User: What surface of the Halomonas copper resistance protein CopZ does this minibinder cover?
Target: MVSNLFTTSRRWIGGLAVALLTAGHAYAQDVQVTDARVSLLPGEQPGAGYFQLYNAGDEAVILVGAESDAFENVELHVSSDQDGMAHMHAVEQVEIAPGERFAFAPKGHHLMLIGRQAALEAGDEVDVRLEFSDEQRLSVTFDVVSPAAL
Starting binder: EDFDFSMPKDEMRRRIEEALEEMREEAEEEDGEKGEEAAYMLKVFREMGEDQYMIFFFFFYYYFR

This is the structural model for those sequences.
Amino acid sequence: MVSNLFTTSRRWIGGLAVALLTAGHAYAQDVQVTDARVSLLPGEQPGAGYFQLYNAGDEAVILVGAESDAFENVELHVSSDQDGMAHMHAVEQVEIAPGERFAFAPKGHHLMLIGRQAALEAGDEVDVRLEFSDEQRLSVTFDVVSPAAL
Amino acid sequence: EDFDFSMPKDEMRRRIEEALEEMREEAEEEDGEKGEEAAYMLKVFREMGEDQYMIFFFFFYYYFR
Repeated sequence: MVSNLFTTSRRWIGGLAVALLTAGHAYAQDVQVTDARVSLLPGEQPGAGYFQLYNAGDEAVILVGAESDAFENVELHVSSDQDGMAHMHAVEQVEIAPGERFAFAPKGHHLMLIGRQAALEAGDEVDVRLEFSDEQRLSVTFDVVSPAAL
Repeated sequence: EDFDFSMPKDEMRRRIEEALEEMREEAEEEDGEKGEEAAYMLKVFREMGEDQYMIFFFFFYYYFR
């Protein structure tokens, strides 16, 4: 009976490596993060985190938080710039629809990385764990960059 | 409590520039390397387009209060 699963996988067309990685019915694990970067300012100032998120699954995912051992606290923020007014506020969650590509970018959603616990410089890496509403976590390696390189 | 803030863009730029200048001056009195870093960031801030300076805004709002 195991050979039937092997055979039927060919009929599921497109036989992507993603399908092999998700053989455990883990569509919530089909979230892909790319271009993950942390921008730091001098001294003990907070950092800002940016990344691209792709929901390759067929159900919506809801990002509800993040954490990192390199910082005391991480917050989700969104900012906008309209009609001569800069606006910024914290958000509790971000919903990403099936098949959606969502950007955390300088003009929009950001991670605010507060209370630096370790010395970090451009060229370093920092691990950030993204937290989802179903209590799953996704560990992502962020590259530390200068604000000028954004 | 939830963070929520809005400000005229010209005022926000002025406050960020003043904070970076203050950081540069304080660091130069105590640590020349930190002073050079703050001076570099001030240069970057002044050369940025308006769409990019929001990177600096979060830091100073948390520390201005």

Advisor: It covers the edge of a sheet and the neighboring loops. The binder's short strand pairs with the target's Ala86 to Ala90, while its helices reach target Leu41, Tyr50 and Met112. Every structure and outcome here is a model's prediction rather than a laboratory measurement.

User: Should the mutation Y62W go into affinity maturation?

Advisor: It is optional; predicted binding seems unaffected. Neither tyrosine nor tryptophan at this position in the binder's third helix touches the target steadily, so the starting design remains the current lead.

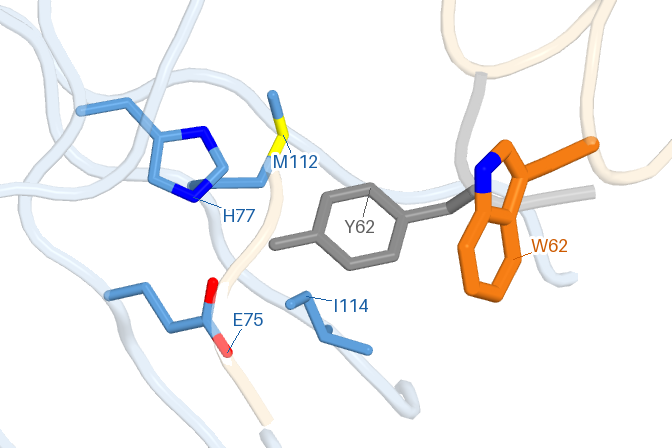
Y62W near target Met112 and Ile114, with the old side chain gray, the new one orange and target residues blue. The close-ups each come from a single predicted structure, whose polar contacts are dashed; the discussion ignores those that don't recur across predictions.

User: Which direction does binding move with F3W+K9E+I55W?

Advisor: Downward, in the prediction, with no reliable pose. Binder Phe3 originally rests against target His77 and Met88, Ile55 against Tyr50, and Lys9 forms a salt bridge with Asp81. Charge repulsion or crowding by the tryptophans could be responsible.

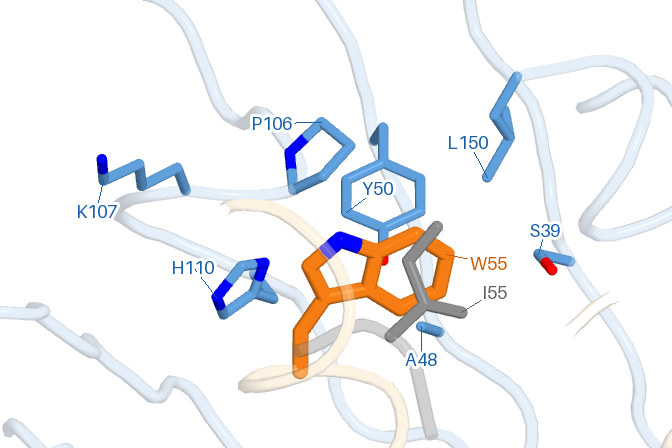
I55W, overlaid on the earlier pose, near target Tyr50 and Pro106.

User: Would M48N+M54Y+Y62H be a step backward?

Advisor: No, more like standing still in predicted binding. Binder position 48 loses target Pro147, position 54 trades Ala86 for Ser79, and position 62 still has no steady partner.

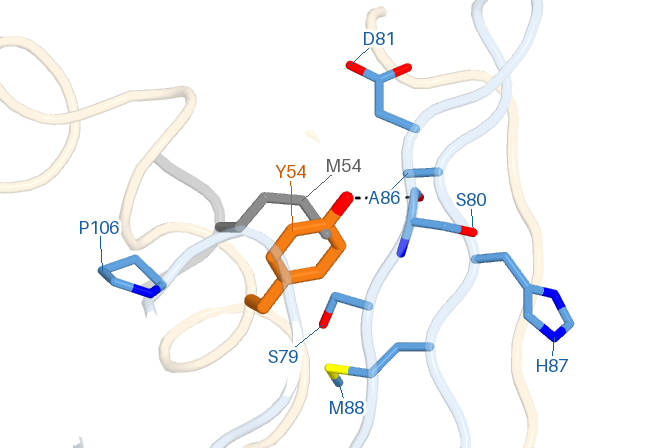
M54Y near target Ser79 and Ala86.

User: Evaluate the effect of F56Y on affinity.

Advisor: There is no discernible predicted effect. Either ring on the binder's third helix lies against target Leu41, and the added hydroxyl finds no partner.

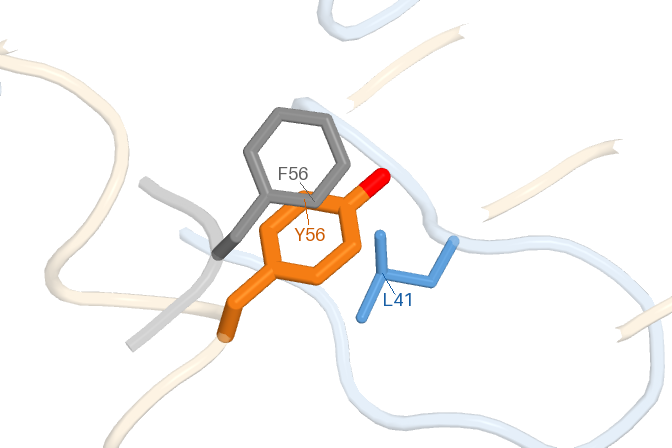
F56Y beside target Leu41.

User: Before I order S6D+M7R+M23I, does it hurt binding?

Advisor: Yes, predicted binding suffers badly, and no dependable pose emerges. In the current lead, binder Ser6 touches target His87, Met7 pairs backbones with Ala86, and Met23 has no steady contact. Changing the strand may disturb its pairing, though no mutation is isolated.

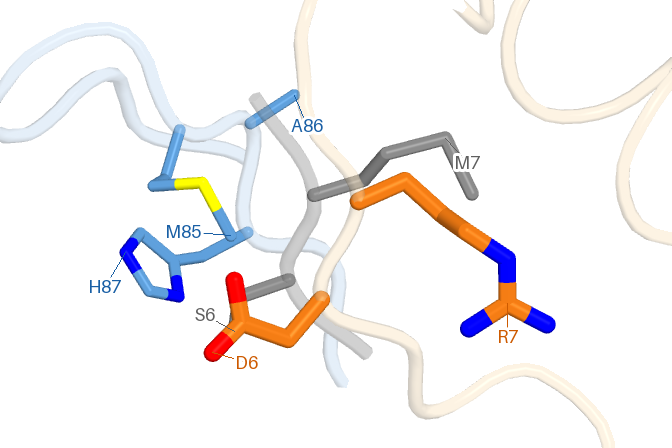
S6D and M7R near target Met85, Ala86 and His87.

User: Does F5A improve affinity?

Advisor: Yes, predicted affinity improves greatly, making this the current lead. The binder's strand keeps its backbone hydrogen bond to target Met88 but loses one to His87. Binder Phe45 gains target Leu41, and Phe56 gains Ser39 and Ala48. Removing the ring perhaps lets the helices settle better.

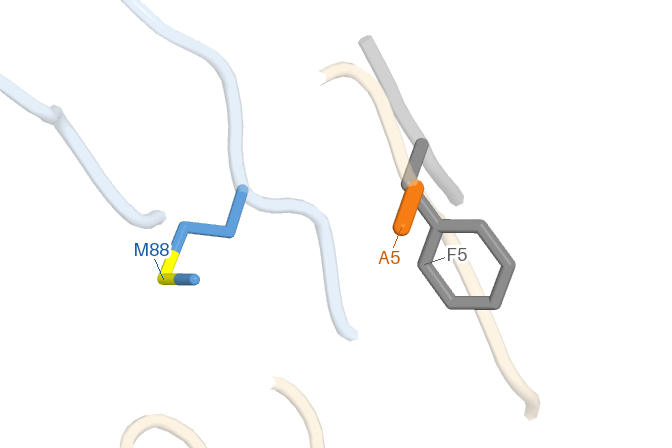
F5A beside target Met88.

User: Should A5M+Y53F+F56H go into maturation?

Advisor: Yes; it seems to boost predicted binding and becomes the current lead. Binder Met5 keeps the backbone pairing, and position 53 stays off the target. His56 gives up target Ala48 but hydrogen bonds to Ser39, which phenylalanine's ring cannot do. Binder Tyr63 also gains target Glu44 and Gln45. The credit cannot be divided among these mutations.

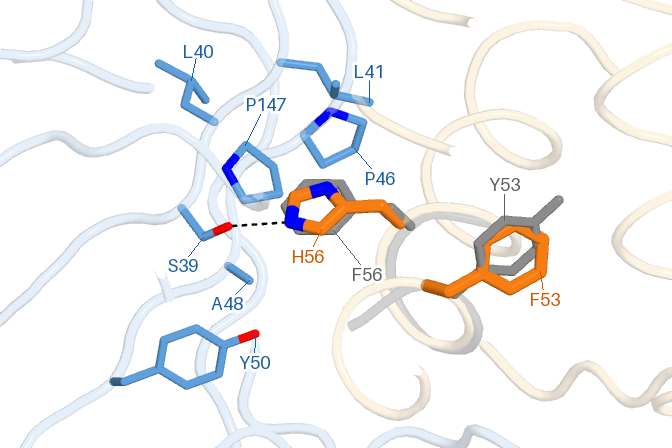
F56H and Y53F with target Ser39, Leu41 and Pro147.

User: Which way does binding move with Y40F+Y63G?

Advisor: Sharply downward, as modelled. Binder position 40 still touches target Pro42, but Gly63 loses tyrosine's hydrogen bond to Glu44 and its packing on Glu44 and Gln45. Glycine also destabilizes helices, making it the likelier cause.

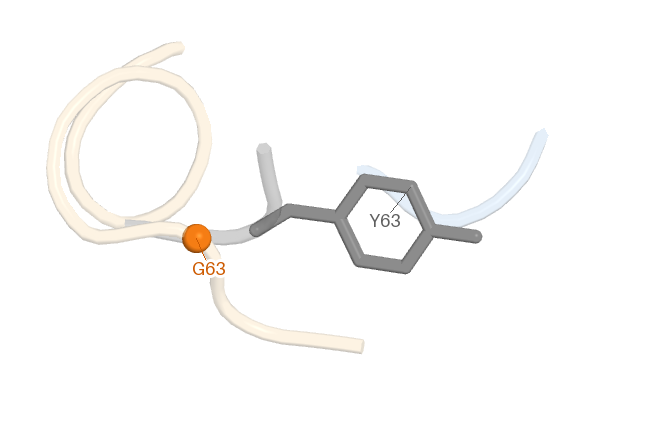
Y63G, with the old binder overlaid on the new pose and no target residue close enough to draw.

User: Would Y40I+F58Y+F64S be a step backward?

Advisor: Yes, predicted binding worsens. Binder Ile40 keeps target Pro42, and Ser64 loses only a glancing touch on Gln45. Position 58 leaves target Ala86, His87 and Met88 for Pro46 and Met112, suggesting that a hydroxyl fits poorly at its former site.

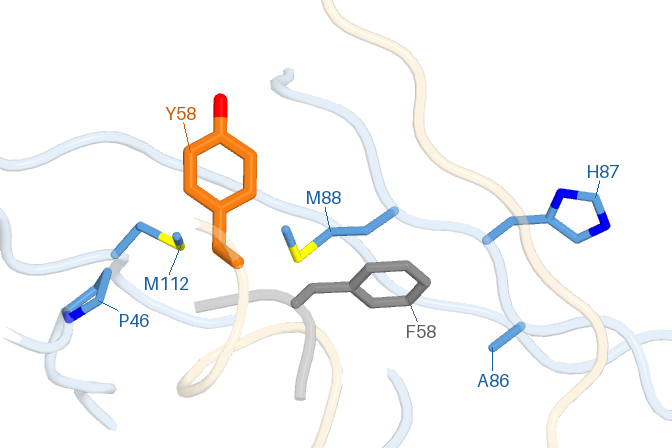
F58Y among target Pro46, Ala86, His87, Met88 and Met112.

User: Evaluate the effect of E37A.

Advisor: Computed affinity hardly changes. Glu37, in the binder's second helix, lies against target Pro42 and hydrogen bonds to the Gly43 backbone. Alanine does neither, so these contacts appear dispensable.

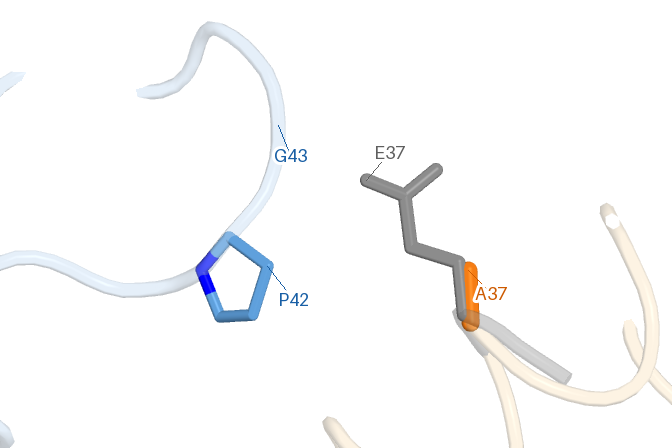
E37A near target Pro42 and Gly43.

User: Before I order E37V+E47P, does it hurt binding?

Advisor: Yes, predicted binding suffers severely. Binder Val37 loses the same contacts as alanine, and Pro47 loses just a brush with target Ala148. Distortion of the binder's helix is more plausible, since proline interrupts helical hydrogen bonds and valine is a poor helix former.

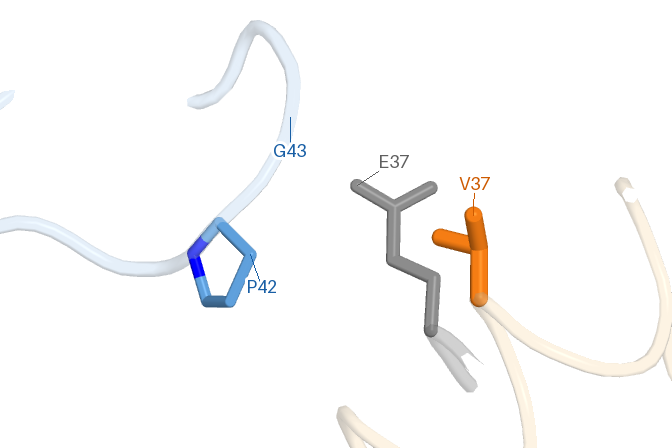
E37V near target Pro42 and Gly43.

User: Does D51N+M54W+F64Y improve affinity?

Advisor: No, predicted affinity drops steeply. Binder Asn51 loses target Pro106 and the negative charge beside Lys107. Trp54 spreads from target Ala86 onto Ser79 through Asp81, and Tyr64 loses a faint touch on Gln45. Lost charge or excess bulk may matter, although tyrosine at 54 is tolerated earlier.

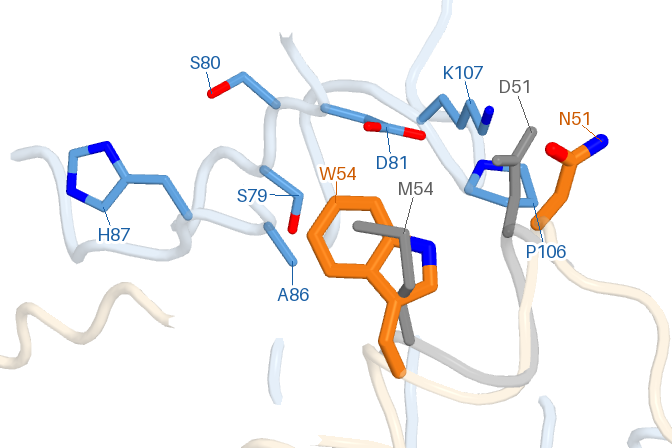
M54W and D51N near target Asp81, Ala86, Pro106 and Lys107.

User: Should E37Q go into maturation?

Advisor: It is optional; modelled binding seems unaffected. Binder Gln37 keeps target Pro42 but drops the hydrogen bond to Gly43, again suggesting that neither this bond nor the charge is needed.

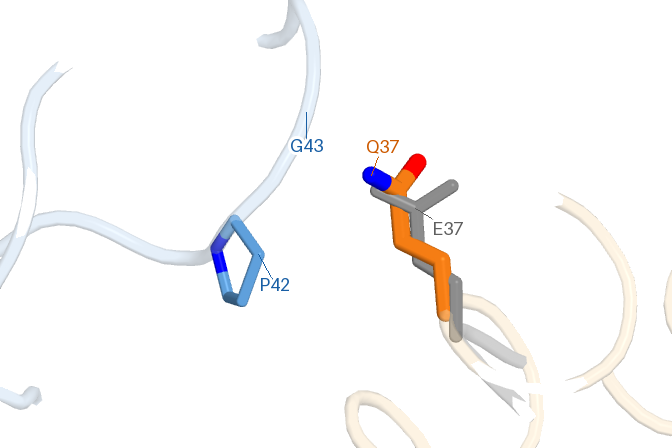
E37Q near target Pro42 and Gly43.

User: Which direction does binding move with F45K+E47R?

Advisor: Far downward in the prediction, and the pose shifts. Binder Arg47 packs more fully against target Ala148, but Lys45 loses phenylalanine's contact with Leu41. A charged side chain probably makes a poor partner for that leucine.

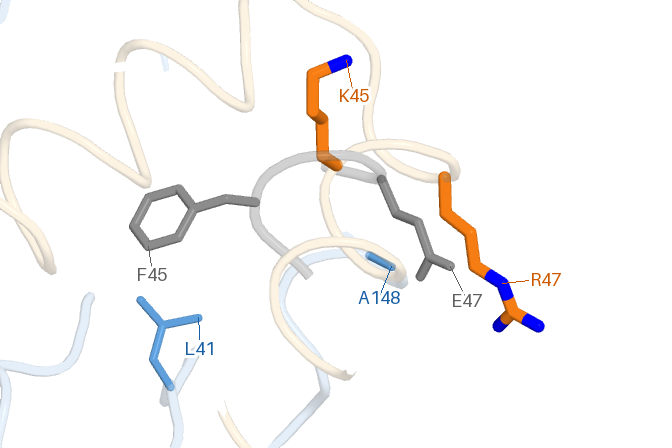
F45K and E47R near target Leu41 and Ala148.

User: Would M41K+Y62W be a step backward?

Advisor: No, a predicted step forward, and it becomes the current lead. Where binder Met41 simply touches target Pro42, lysine hydrogen bonds to that residue's backbone and to Gln45. Binder position 62 extends from target Met112 onto Pro46 and Ile114. Y62W alone is neutral in the starting design, so the gain may come from lysine, or from tryptophan now reaching nonpolar surface.

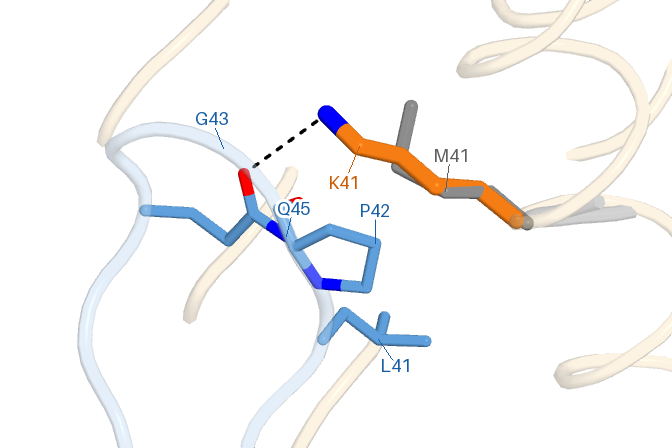
M41K near target Pro42 and Gln45.

User: Evaluate the effect of M54T+F59Y.

Advisor: Predicted affinity decreases markedly. Binder Thr54 still touches target Ala86. Position 59, however, leaves a pocket formed by target Pro46, Gly47, Ala48, Met88, His110 and Met112, and touches only Ile114. Either mutation could drive that displacement.

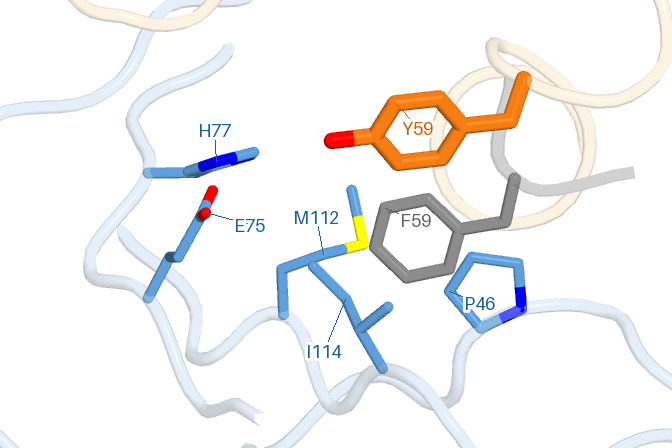
F59Y near target Met112 and Ile114, with the old binder overlaid on the new pose.

User: Before I order E1S+S6E+F59Y, does it hurt binding?

Advisor: No, it is predicted to be essentially neutral. Binder Ser1 gains a hydrogen bond to target Glu75, and Glu6 adds Met85 to its His87 contact. Tyr59 stays in the pocket, hydrogen bonding to target His110 and the Leu111 backbone. Tyrosine can therefore fit, which casts suspicion on M54T, or its combination with F59Y, in the previous trial.

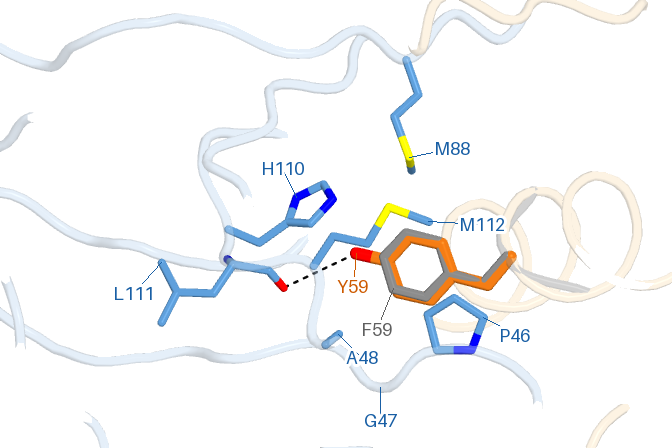
F59Y among target Ala48, Met88, His110, Leu111 and Met112.

User: Which design comes out best, and what does this target want?

Advisor: The best carries F5M+M41K+Y53F+F56H+Y62W, with a confidently modelled interface and predicted binding far better than the start.
Final binder: EDFDMSMPKDEMRRRIEEALEEMREEAEEEDGEKGEEAAYKLKVFREMGEDQFMIHFFFFYWYFR

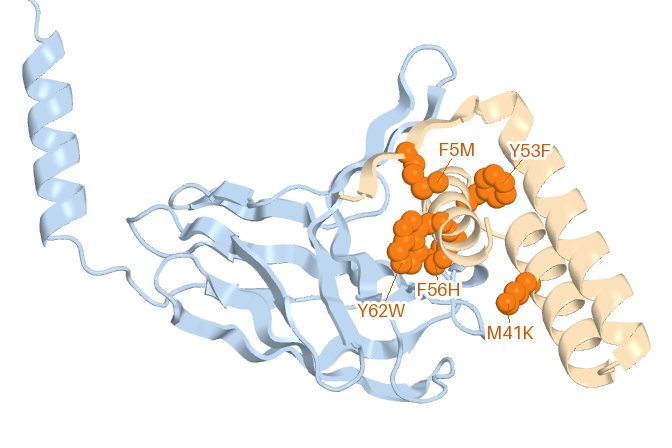
The final complex, with the target pale blue, the binder pale orange and side chains that differ from the start as orange spheres.

The predictions favor a strand paired with target Ala86 to Ala90, with alanine or methionine rather than phenylalanine at binder position 5. They favor aromatic side chains on the nonpolar patches: binder Phe3 and Phe58 on target Met88, Phe59 in the pocket beside it, Trp62 on Met112 and Ile114, and Phe45 on Leu41.

Polar partners complete the favored interface: binder Lys9 with target Asp81, Lys41 with Pro42 and Gln45, Asp51 near Lys107, His56 with Ser39, and Tyr63 with Glu44. Binder position 37 accepts alanine or glutamine.

The predictions argue against proline or glycine in the helices, a charge at binder position 45, reversing the charge at 9, tyrosine at 58, and threonine or tryptophan at 54. Each warning comes from combined mutations, so the individual blame remains an inference.